# An antibody Fv against a DUF3224 domain

A lysine on one of the target's strands meets the starting antibody in two ways, through its charged tip and through its backbone. The target is a DUF3224 domain-containing protein from Verrucomicrobiota, possibly just one domain of it. All structures and binding effects here come from computation, with no measurement behind them.

Target: MNIDLSNPDGQGIFAITAIQHKGQVMTAHMEGKVEGYGLVRLTHDYEHISNVGHDGRSGGTVSGTAEAILDNGGVVSTPHMGTFTRDGGKMTVYFTDYVTNGDFNFVRFEVDLISKSSNVSFWSLK

Starting Fv: VH: EVQLVESGGGLVQPGGSLRLSCAASGFTVSKKQMSWVRQAPGKGLEWVATITSKSGVTYYLDSVKGRFTISRDSSKNTLYLQMNSLRAEDTAVYYCAPPGFFYEKYWGQGTLVTVSS VL: DIQMTQSPSSLSASVGDRVTITCKASQNVDGYLAWYQQKPGKAPKTLIYLASKLATGVPSRFSGSGSGTDFTLTISSLQPEDFATYFCLQYDNGKYTFGQGTKVEIK

Here is the predicted structure of the unmutated complex.
Amino acid sequence: MNIDLSNPDGQGIFAITAIQHKGQVMTAHMEGKVEGYGLVRLTHDYEHISNVGHDGRSGGTVSGTAEAILDNGGVVSTPHMGTFTRDGGKMTVYFTDYVTNGDFNFVRFEVDLISKSSNVSFWSLK
Amino acid sequence: EVQLVESGGGLVQPGGSLRLSCAASGFTVSKKQMSWVRQAPGKGLEWVATITSKSGVTYYLDSVKGRFTISRDSSKNTLYLQMNSLRAEDTAVYYCAPPGFFYEKYWGQGTLVTVSS
Amino acid sequence: DIQMTQSPSSLSASVGDRVTITCKASQNVDGYLAWYQQKPGKAPKTLIYLASKLATGVPSRFSGSGSGTDFTLTISSLQPEDFATYFCLQYDNGKYTFGQGTKVEIK
Repeated sequence: MNIDLSNPDGQGIFAITAIQHKGQVMTAHMEGKVEGYGLVRLTHDYEHISNVGHDGRSGGTVSGTAEAILDNGGVVSTPHMGTFTRDGGKMTVYFTDYVTNGDFNFVRFEVDLISKSSNVSFWSLK
Repeated sequence: EVQLVESGGGLVQPGGSLRLSCAASGFTVSKKQMSWVRQAPGKGLEWVATITSKSGVTYYLDSVKGRFTISRDSSKNTLYLQMNSLRAEDTAVYYCAPPGFFYEKYWGQGTLVTVSS
Repeated sequence: DIQMTQSPSSLSASVGDRVTITCKASQNVDGYLAWYQQKPGKAPKTLIYLASKLATGVPSRFSGSGSGTDFTLTISSLQPEDFATYFCLQYDNGKYTFGQGTKVEIK
């Protein structure tokens, strides 16, 4: 099985609707449409690791859950976890998810904390 | 490398039927939202139908709804457009295409459907 | 249904000119907007997706901007190979709508 990172199986756009900070964890709430999954709402917890990069970059772990209201009215959800890198107001996030409908995805978020948006791309793993 | 090859076009009388095929390589058709797009001679592009990747929900241009059916066959990695009750205004080159986020440099060559008595 | 109004319908420009083409949607389509190029006798090809992302292999002189209802394709320095017709496409849902097209002619 090949994953062609230049050729995602679907994409979407999220608005960041809220950000909370507690200690070293940043919680982001997002909502938007994702191709194939309809309207999605999610929560990501980003936990920074203090010893990333000498150029001012950071990174860490992400955990979260998402719920999608499909175009046909069905509802699916997915817990997920992964890692991220951060350069100022921009983050690149990678995780896998297992969806309650049996889908299994590799997922990339491109997050812009200043514009309060993110782009999602996914690749189906089965 | 992604390739899309449309086939099944031809000359047909009004009221007739054709089934168009779109054979895909370099990606899995069932994993992507797929569409048919047409272009009448000397005219612009017109979207015809879409099938979604996950739930398989279908959408149609109003003028073809009830006459055309989009479908796919995962075992053959092929997208189909069944066209019934064809009309002169359905005359066009038909392309299959993923959604606009799919960055393929060219669609396919298309397949010409001519509806004429 | 969402209508897409593309302007201008045609334009003439010289090599090296900055060219701007716009599309306006009748309702919010967020960032689900693509741009296509079609040369005479050829199938279309994708230039821009998600309003502003360049498709693979597309020269950096092409750029897209906008969100919601108002979108712009810009060619920063027109080249002879850019003589073509350009279409926008909204794809917010499964029902898509193309703009009418913009023919770019070289003076």

Numbering is sequential along each chain, without an antibody numbering scheme. Heavy and light residues belong to the binder. Each design is compared with the parent sequence, the best so far, and its swaps are carried forward only if it becomes the new parent.

The lysine is target Lys33. Light Asp92 pairs with its charge, while light Tyr32 hydrogen-bonds to its backbone and that of target Ile13. Heavy Lys54 forms a salt bridge with target Asp103, and CDR-H3 lies along target Ser6 to Gln11.

## CDR-L1, CDR-H3 and the target's strands

The first design, with phenylalanine in place of heavy Tyr103, asparagine in place of light Gly31 and proline in place of light Tyr32, is predicted to be far less able to bind. No reliable bound arrangement emerges. Proline cannot supply the tyrosine's hydrogen bonds or its ring against target Gly12, Ile13 and Lys33, making it a plausible culprit, though the swaps are not separated.

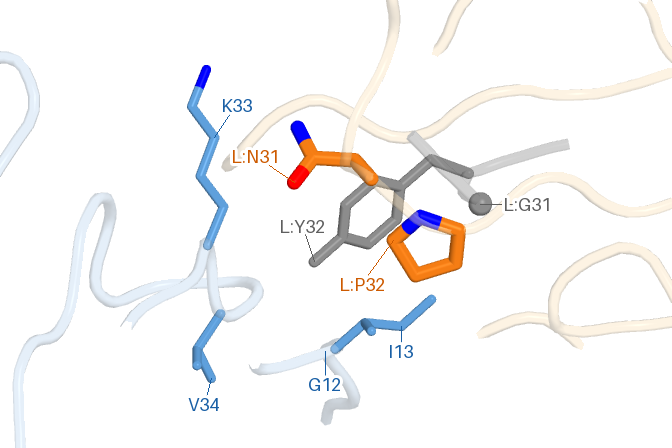
Proline in place of light Tyr32 and asparagine in place of light Gly31 by target Gly12, Ile13 and Lys33, with old side chains gray, new ones orange and target residues blue. Dashes in these pictures mark polar contacts in a single prediction; the text follows the consensus of the predictions, so the two can differ.

Threonine in place of heavy Ser55, with proline in place of heavy Tyr103, is predicted to enhance affinity and becomes the parent. In CDR-H2, serine only grazes target Asn72, whereas threonine, a methyl group larger, rests against both Leu70 and Asn72. Proline gives up most of the tyrosine's contact with target Ser6 and Asn7, and heavy Lys32 loses its salt bridge to target Asp9. The added packing may outweigh these losses.

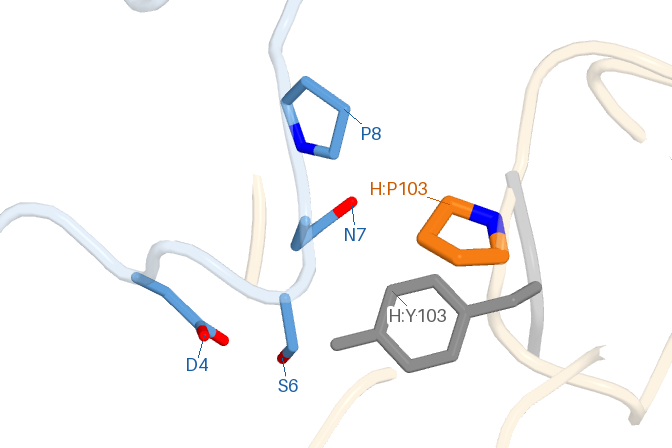
Proline in place of heavy Tyr103, near target Ser6, Asn7 and Pro8.

Serine in place of heavy Thr55 and asparagine in place of light Lys53 give weaker computed binding than the parent sequence. Serine lets go of target Leu70 and Asn72, and asparagine, in CDR-L2, loses the salt bridge to target Glu110. Either loss could be responsible.

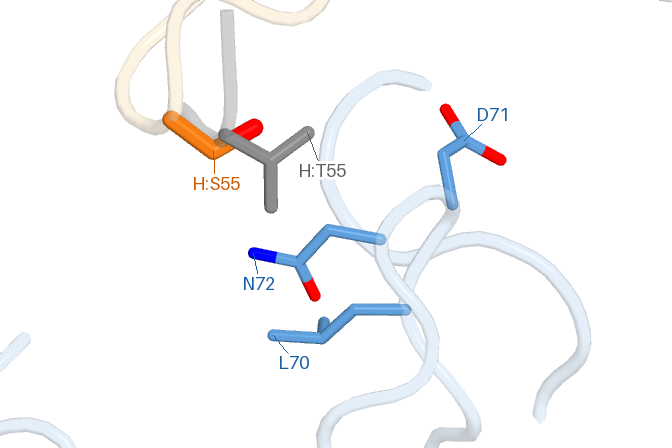
Serine in place of heavy Thr55, near target Leu70, Asp71 and Asn72.

With glycine in place of heavy Pro103 and glutamine in place of light Tyr32, modelled binding comes out far weaker. Proline has little contact to lose, though glycine may loosen CDR-H3. Glutamine merely brushes target Lys33, the tyrosine's backbone hydrogen bonds disappear, and the antibody shifts on the target. This suggests that the ring helps set its position.

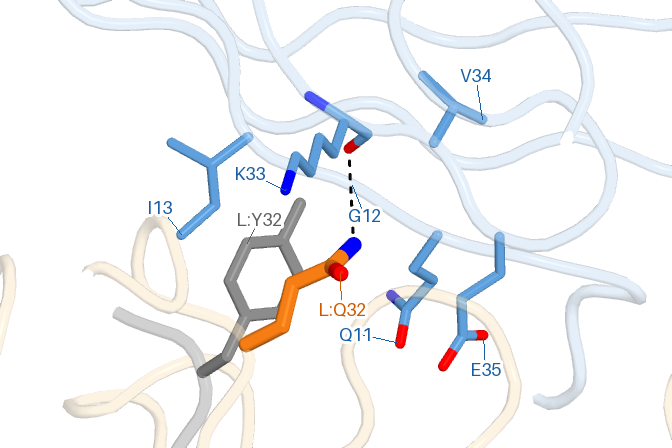
Glutamine in place of light Tyr32, beside target Gly12, Ile13 and Lys33.

In the design with tyrosine in place of heavy Phe101 and arginine in place of light Tyr32, the predicted interaction is greatly weakened. The heavy ring moves from target Glu35 to Gln11. Arginine keeps the hydrogen bond to the backbone of target Lys33, but loses the one to Ile13 and the cover over Gly12. A flexible, charged chain seems a poor substitute for a flat ring over that glycine.

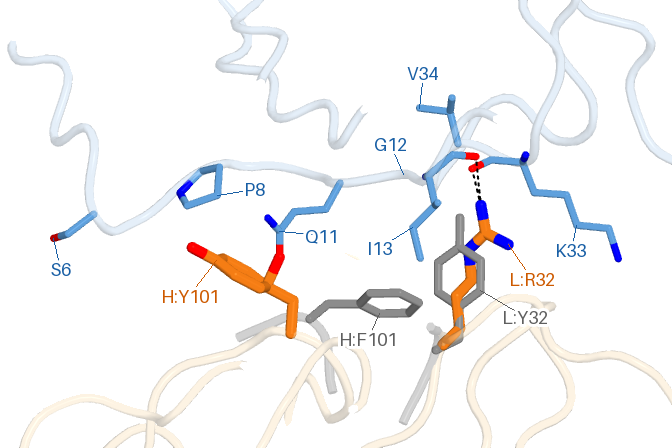
Arginine in place of light Tyr32 and tyrosine in place of heavy Phe101, with target Gln11, Gly12, Ile13 and Lys33.

## CDR-H1, CDR-H2 and the charged contacts

Leucine in place of heavy Lys31 and tyrosine in place of heavy Thr55 are expected to leave the binder less able to bind. Leucine keeps the contacts with target Asp9 and Ser124, but brings no charge to complement the aspartate. Tyrosine reaches target Asn101 with a hydrogen bond, yet gives up Asn72, and heavy Lys54 comes off target Gly36. The ring may be too large here.

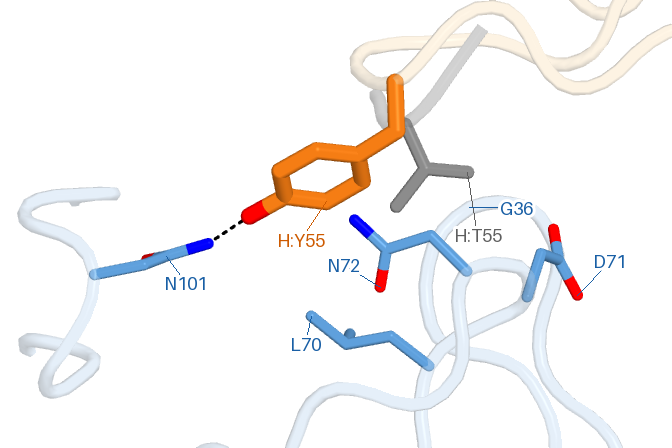
Tyrosine in place of heavy Thr55, among target Leu70, Asn72 and Asn101.

Aspartate in place of heavy Gln33, with asparagine in place of light Lys53, is modelled as affinity-lowering. Like the glutamine, the aspartate makes only glancing contact, here with target Glu35 and Gly36. The clearer change is the loss, once again, of the salt bridge to target Glu110.

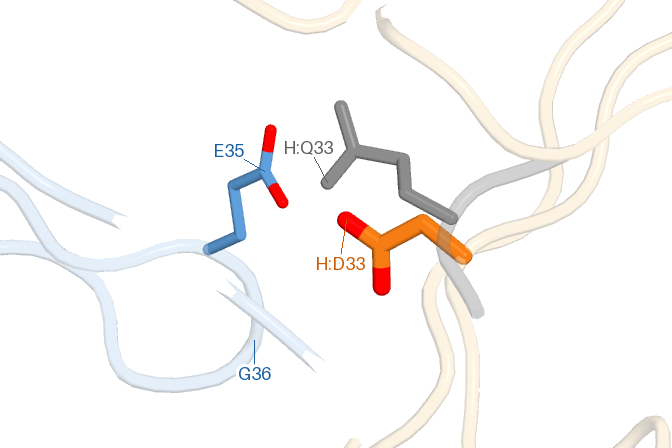
Aspartate in place of heavy Gln33, near target Glu35 and Gly36.

Against the parent sequence, arginine in place of heavy Lys54 and lysine in place of light Leu50 are predicted to bind more weakly. Arginine retains the salt bridge to target Asp103 and adds hydrogen bonds to Tyr37 and Asn105. The light lysine bonds to target Asn119 but abandons Ile13. Extra polar contacts may not repay the loss of a hydrophobic one.

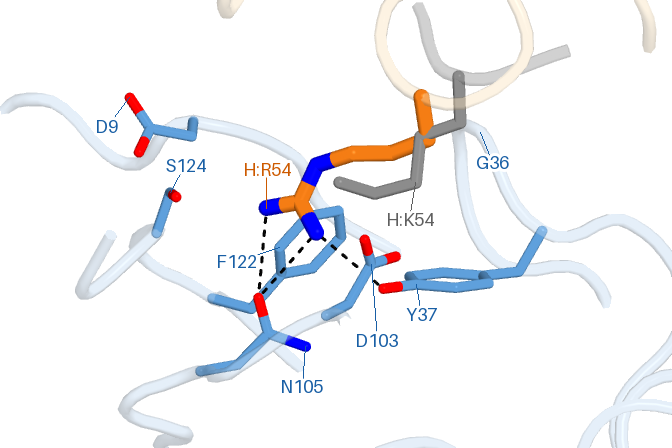
Arginine in place of heavy Lys54, with target Tyr37, Asp103, Asn105 and Phe122.

With phenylalanine in place of light Tyr49 and glycine in place of light Asp92, computed binding comes out weaker. Either ring at framework position 49 only skims target Gln11. In CDR-L3, glycine hydrogen-bonds to target Lys33 through its backbone, but the salt bridge is gone, which is the likelier cost.

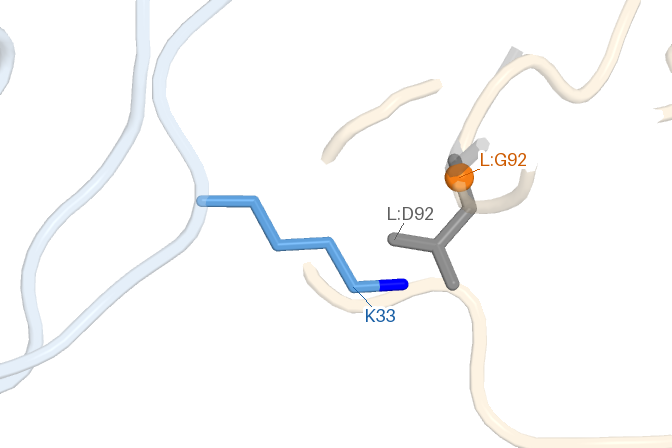
Glycine in place of light Asp92, beside target Lys33.

## The rim of the interface

With tyrosine in place of heavy Phe27 and leucine in place of heavy Phe101, the predicted interaction is roughly preserved, and the parent stays. Position 27 loses only a faint contact with target Asn7. Leucine trades target Glu35 for Pro8 and Gln11, while heavy Lys32 regains its salt bridge to target Asp9. Position 101 apparently tolerates a side chain without a ring.

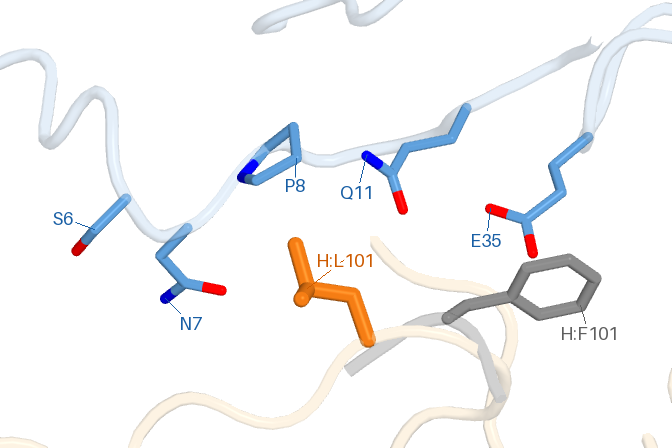
Leucine in place of heavy Phe101, with target Pro8, Gln11 and Glu35.

Tryptophan in place of heavy Phe27 and valine in place of light Gly31 are expected to make the binder less able to bind. Tryptophan gets no firmer hold on target Asn7. Valine gains contact with target Ile13, but neighbouring light Tyr32 loses its hydrogen bond to that residue's backbone, and light Lys53 parts from target Glu110. Filling this space may disturb better contacts nearby.

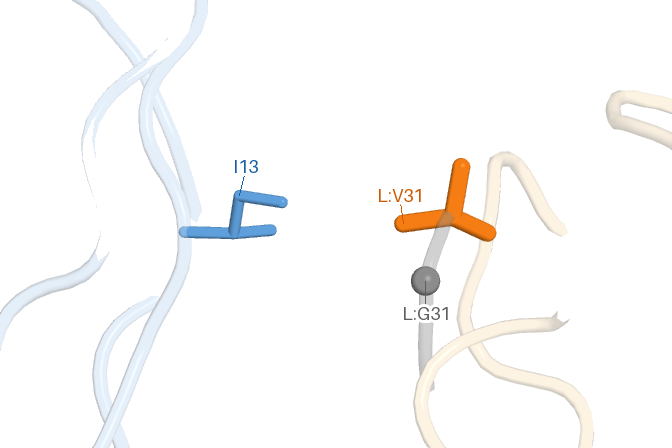
Valine in place of light Gly31, beside target Ile13.

Histidine in place of heavy Tyr59, arginine in place of light Tyr32 and glycine in place of light Tyr49 together lower predicted affinity. Positions 59 and 49 lose their slight contacts with target Asp71 and Gln11, respectively. Arginine holds target Lys33 but neither Gly12 nor Ile13, again suggesting that it does only part of the tyrosine's job.

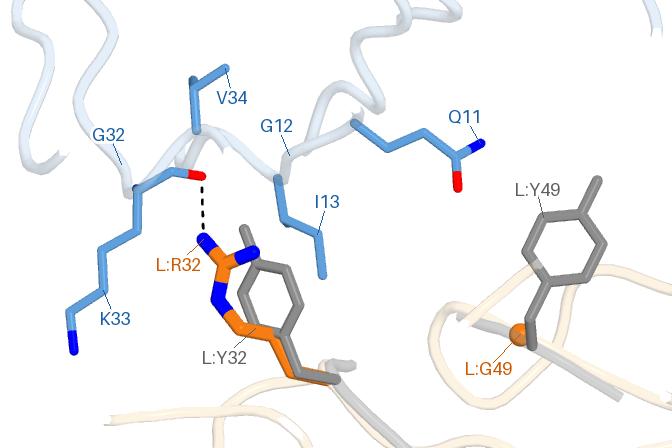
Arginine in place of light Tyr32 and glycine in place of light Tyr49, with target Gln11, Gly12, Ile13 and Lys33.

## Around target Glu35 and Asp71

Tyrosines in place of heavy Thr52 and heavy Thr55 give far weaker computed binding than the parent sequence. The model finds no dependable way to seat the antibody, so no new contacts explain the result. These large rings may crowd CDR-H2 where it meets target Leu70 to Asn72.

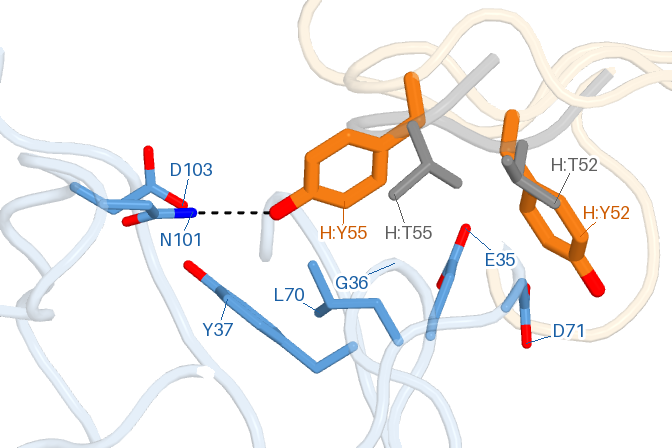
Tyrosines in place of heavy Thr52 and Thr55, near target Gly36, Leu70 and Asp71.

With isoleucine in place of heavy Thr52, tyrosine in place of heavy Phe101 and serine in place of light Asn93, predicted binding comes out stronger, and this becomes the parent. Isoleucine settles against target Gly36 and Asp71, where threonine scarcely reaches Asp71. Tyrosine leaves target Glu35 to lie on Pro8 and Gln11 and hydrogen-bond to the Ser6 backbone. Serine sheds a marginal contact with target Lys33. The credit cannot be divided, but Tyr101's earlier poor showing now seems more likely due to the accompanying light Arg32.

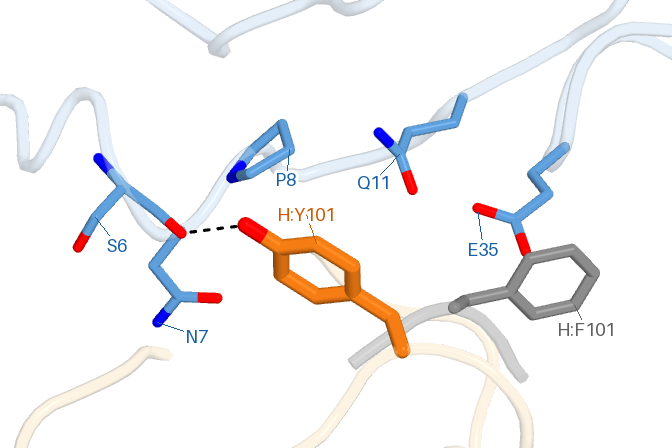
Tyrosine in place of heavy Phe101, with target Ser6, Pro8, Gln11 and Glu35.

In the design with aspartate in place of heavy Gln33 and phenylalanine in place of light Tyr91, the modelled interaction is strengthened, and both swaps are carried forward. Aspartate now sits against target Glu35 and bonds to it through its own backbone, despite their like charges. Phenylalanine drops a faint contact with that glutamate. Heavy Tyr59 and Tyr101 gain hydrogen bonds to target Asp71 and Gln11, respectively. Asp33 appeared earlier in a design predicted to be weaker, so its effect may depend on context or have been masked by the Lys53 swap.

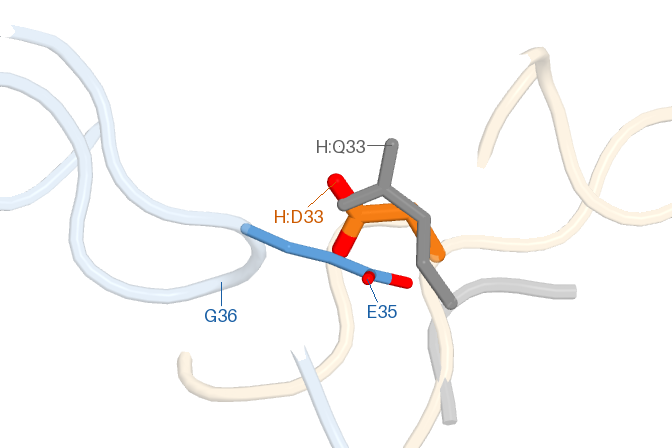
Aspartate in place of heavy Gln33, beside target Glu35 and Gly36.

Tyrosine in place of heavy Asp33, alanine in place of heavy Val57 and phenylalanine in place of light Leu50 are predicted to leave the binder far less able to bind. The new rings add contacts, tyrosine with target Gly36 and phenylalanine with target Gly12. However, alanine largely withdraws from target Asp71 and Asn72, heavy Ile52 loses target Gly36, and those new hydrogen bonds from heavy Tyr59 and Tyr101 vanish. The loosened CDR-H2 contact may account for much of the drop.

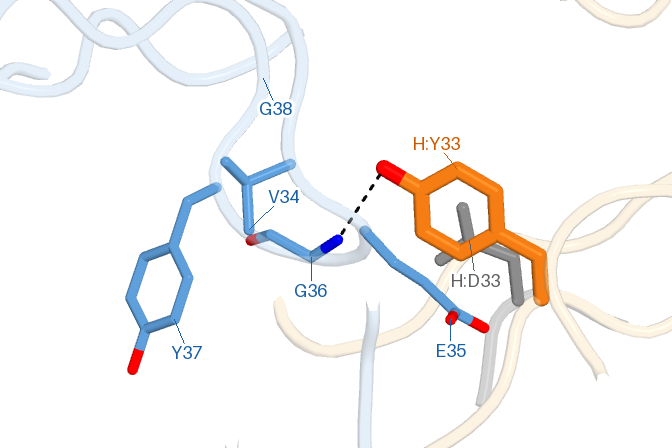
Tyrosine in place of heavy Asp33, with target Glu35, Gly36 and Tyr37.

Asparagine in place of heavy Ile52, with serine in place of heavy Phe102, is computed to enhance affinity and becomes the parent. Asparagine keeps the packing against target Gly36 and Asp71 and adds a hydrogen bond to Asp71, which heavy Thr55 now bonds to as well. Serine gives up only a passing contact with target Asn7. Surrounding the aspartate with hydrogen-bond donors plausibly drives the gain, though neither swap is tested alone.

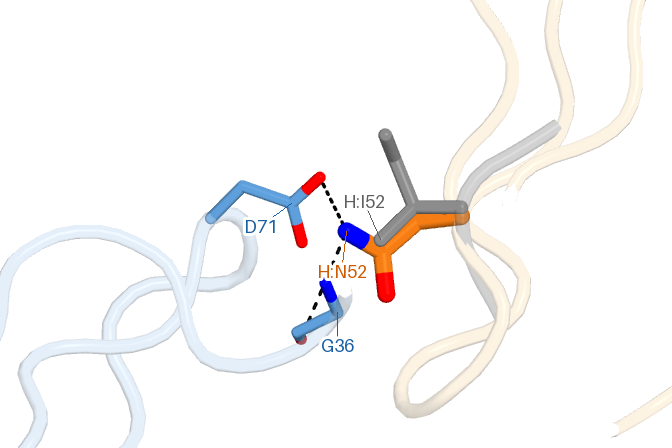
Asparagine in place of heavy Ile52, beside target Gly36 and Asp71.

## What the target asks of a binder

That last design is the best overall, with a confidently modelled interface and predicted binding far stronger than at the start. It carries heavy Asp33, Asn52, Thr55, Tyr101, Ser102 and Pro103, and light Phe91 and Ser93.

Final Fv: VH: EVQLVESGGGLVQPGGSLRLSCAASGFTVSKKDMSWVRQAPGKGLEWVATINSKTGVTYYLDSVKGRFTISRDSSKNTLYLQMNSLRAEDTAVYYCAPPGYSPEKYWGQGTLVTVSS VL: DIQMTQSPSSLSASVGDRVTITCKASQNVDGYLAWYQQKPGKAPKTLIYLASKLATGVPSRFSGSGSGTDFTLTISSLQPEDFATYFCLQFDSGKYTFGQGTKVEIK

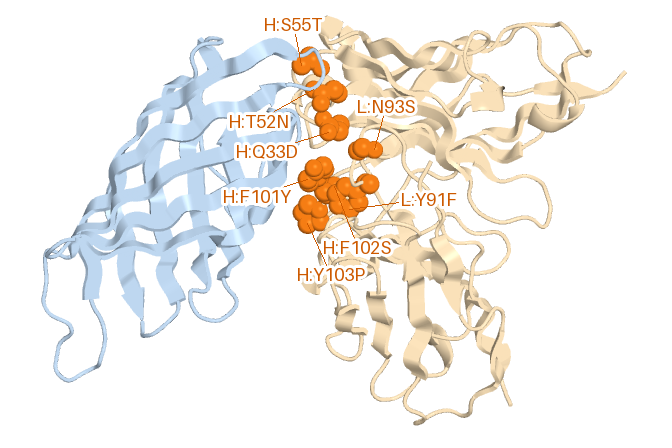
The whole final complex, with the target pale blue, the binder pale orange and side chains that differ from the start as orange spheres.

On the light chain, the predictions favor tyrosine at 32, bonded to the backbone of target Ile13 and Lys33, with room left by Gly31. They also favor aspartate at 92 for the charge of target Lys33 and leucine at 50 against target Ile13. Light Lys53 seems worth keeping, although its salt bridge is absent from the final model.

On the heavy chain, they favor hydrogen-bond donors around target Asp71, namely Asn52, Thr55 and Tyr59, with Val57 packed alongside. Lysines at 31 and 54 answer target Asp9 and Asp103. Tyr101 lies on target Gln11, Gly12 and Glu35, and Asp33 meets Glu35 with a backbone bond, while positions 102 and 103 appear not to need rings.

The predictions argue against replacing light Tyr32, removing the charge at light 92, shrinking heavy Val57, or putting large rings at heavy 33, 52 or 55. Because every swap comes with others, each of these preferences remains an inference.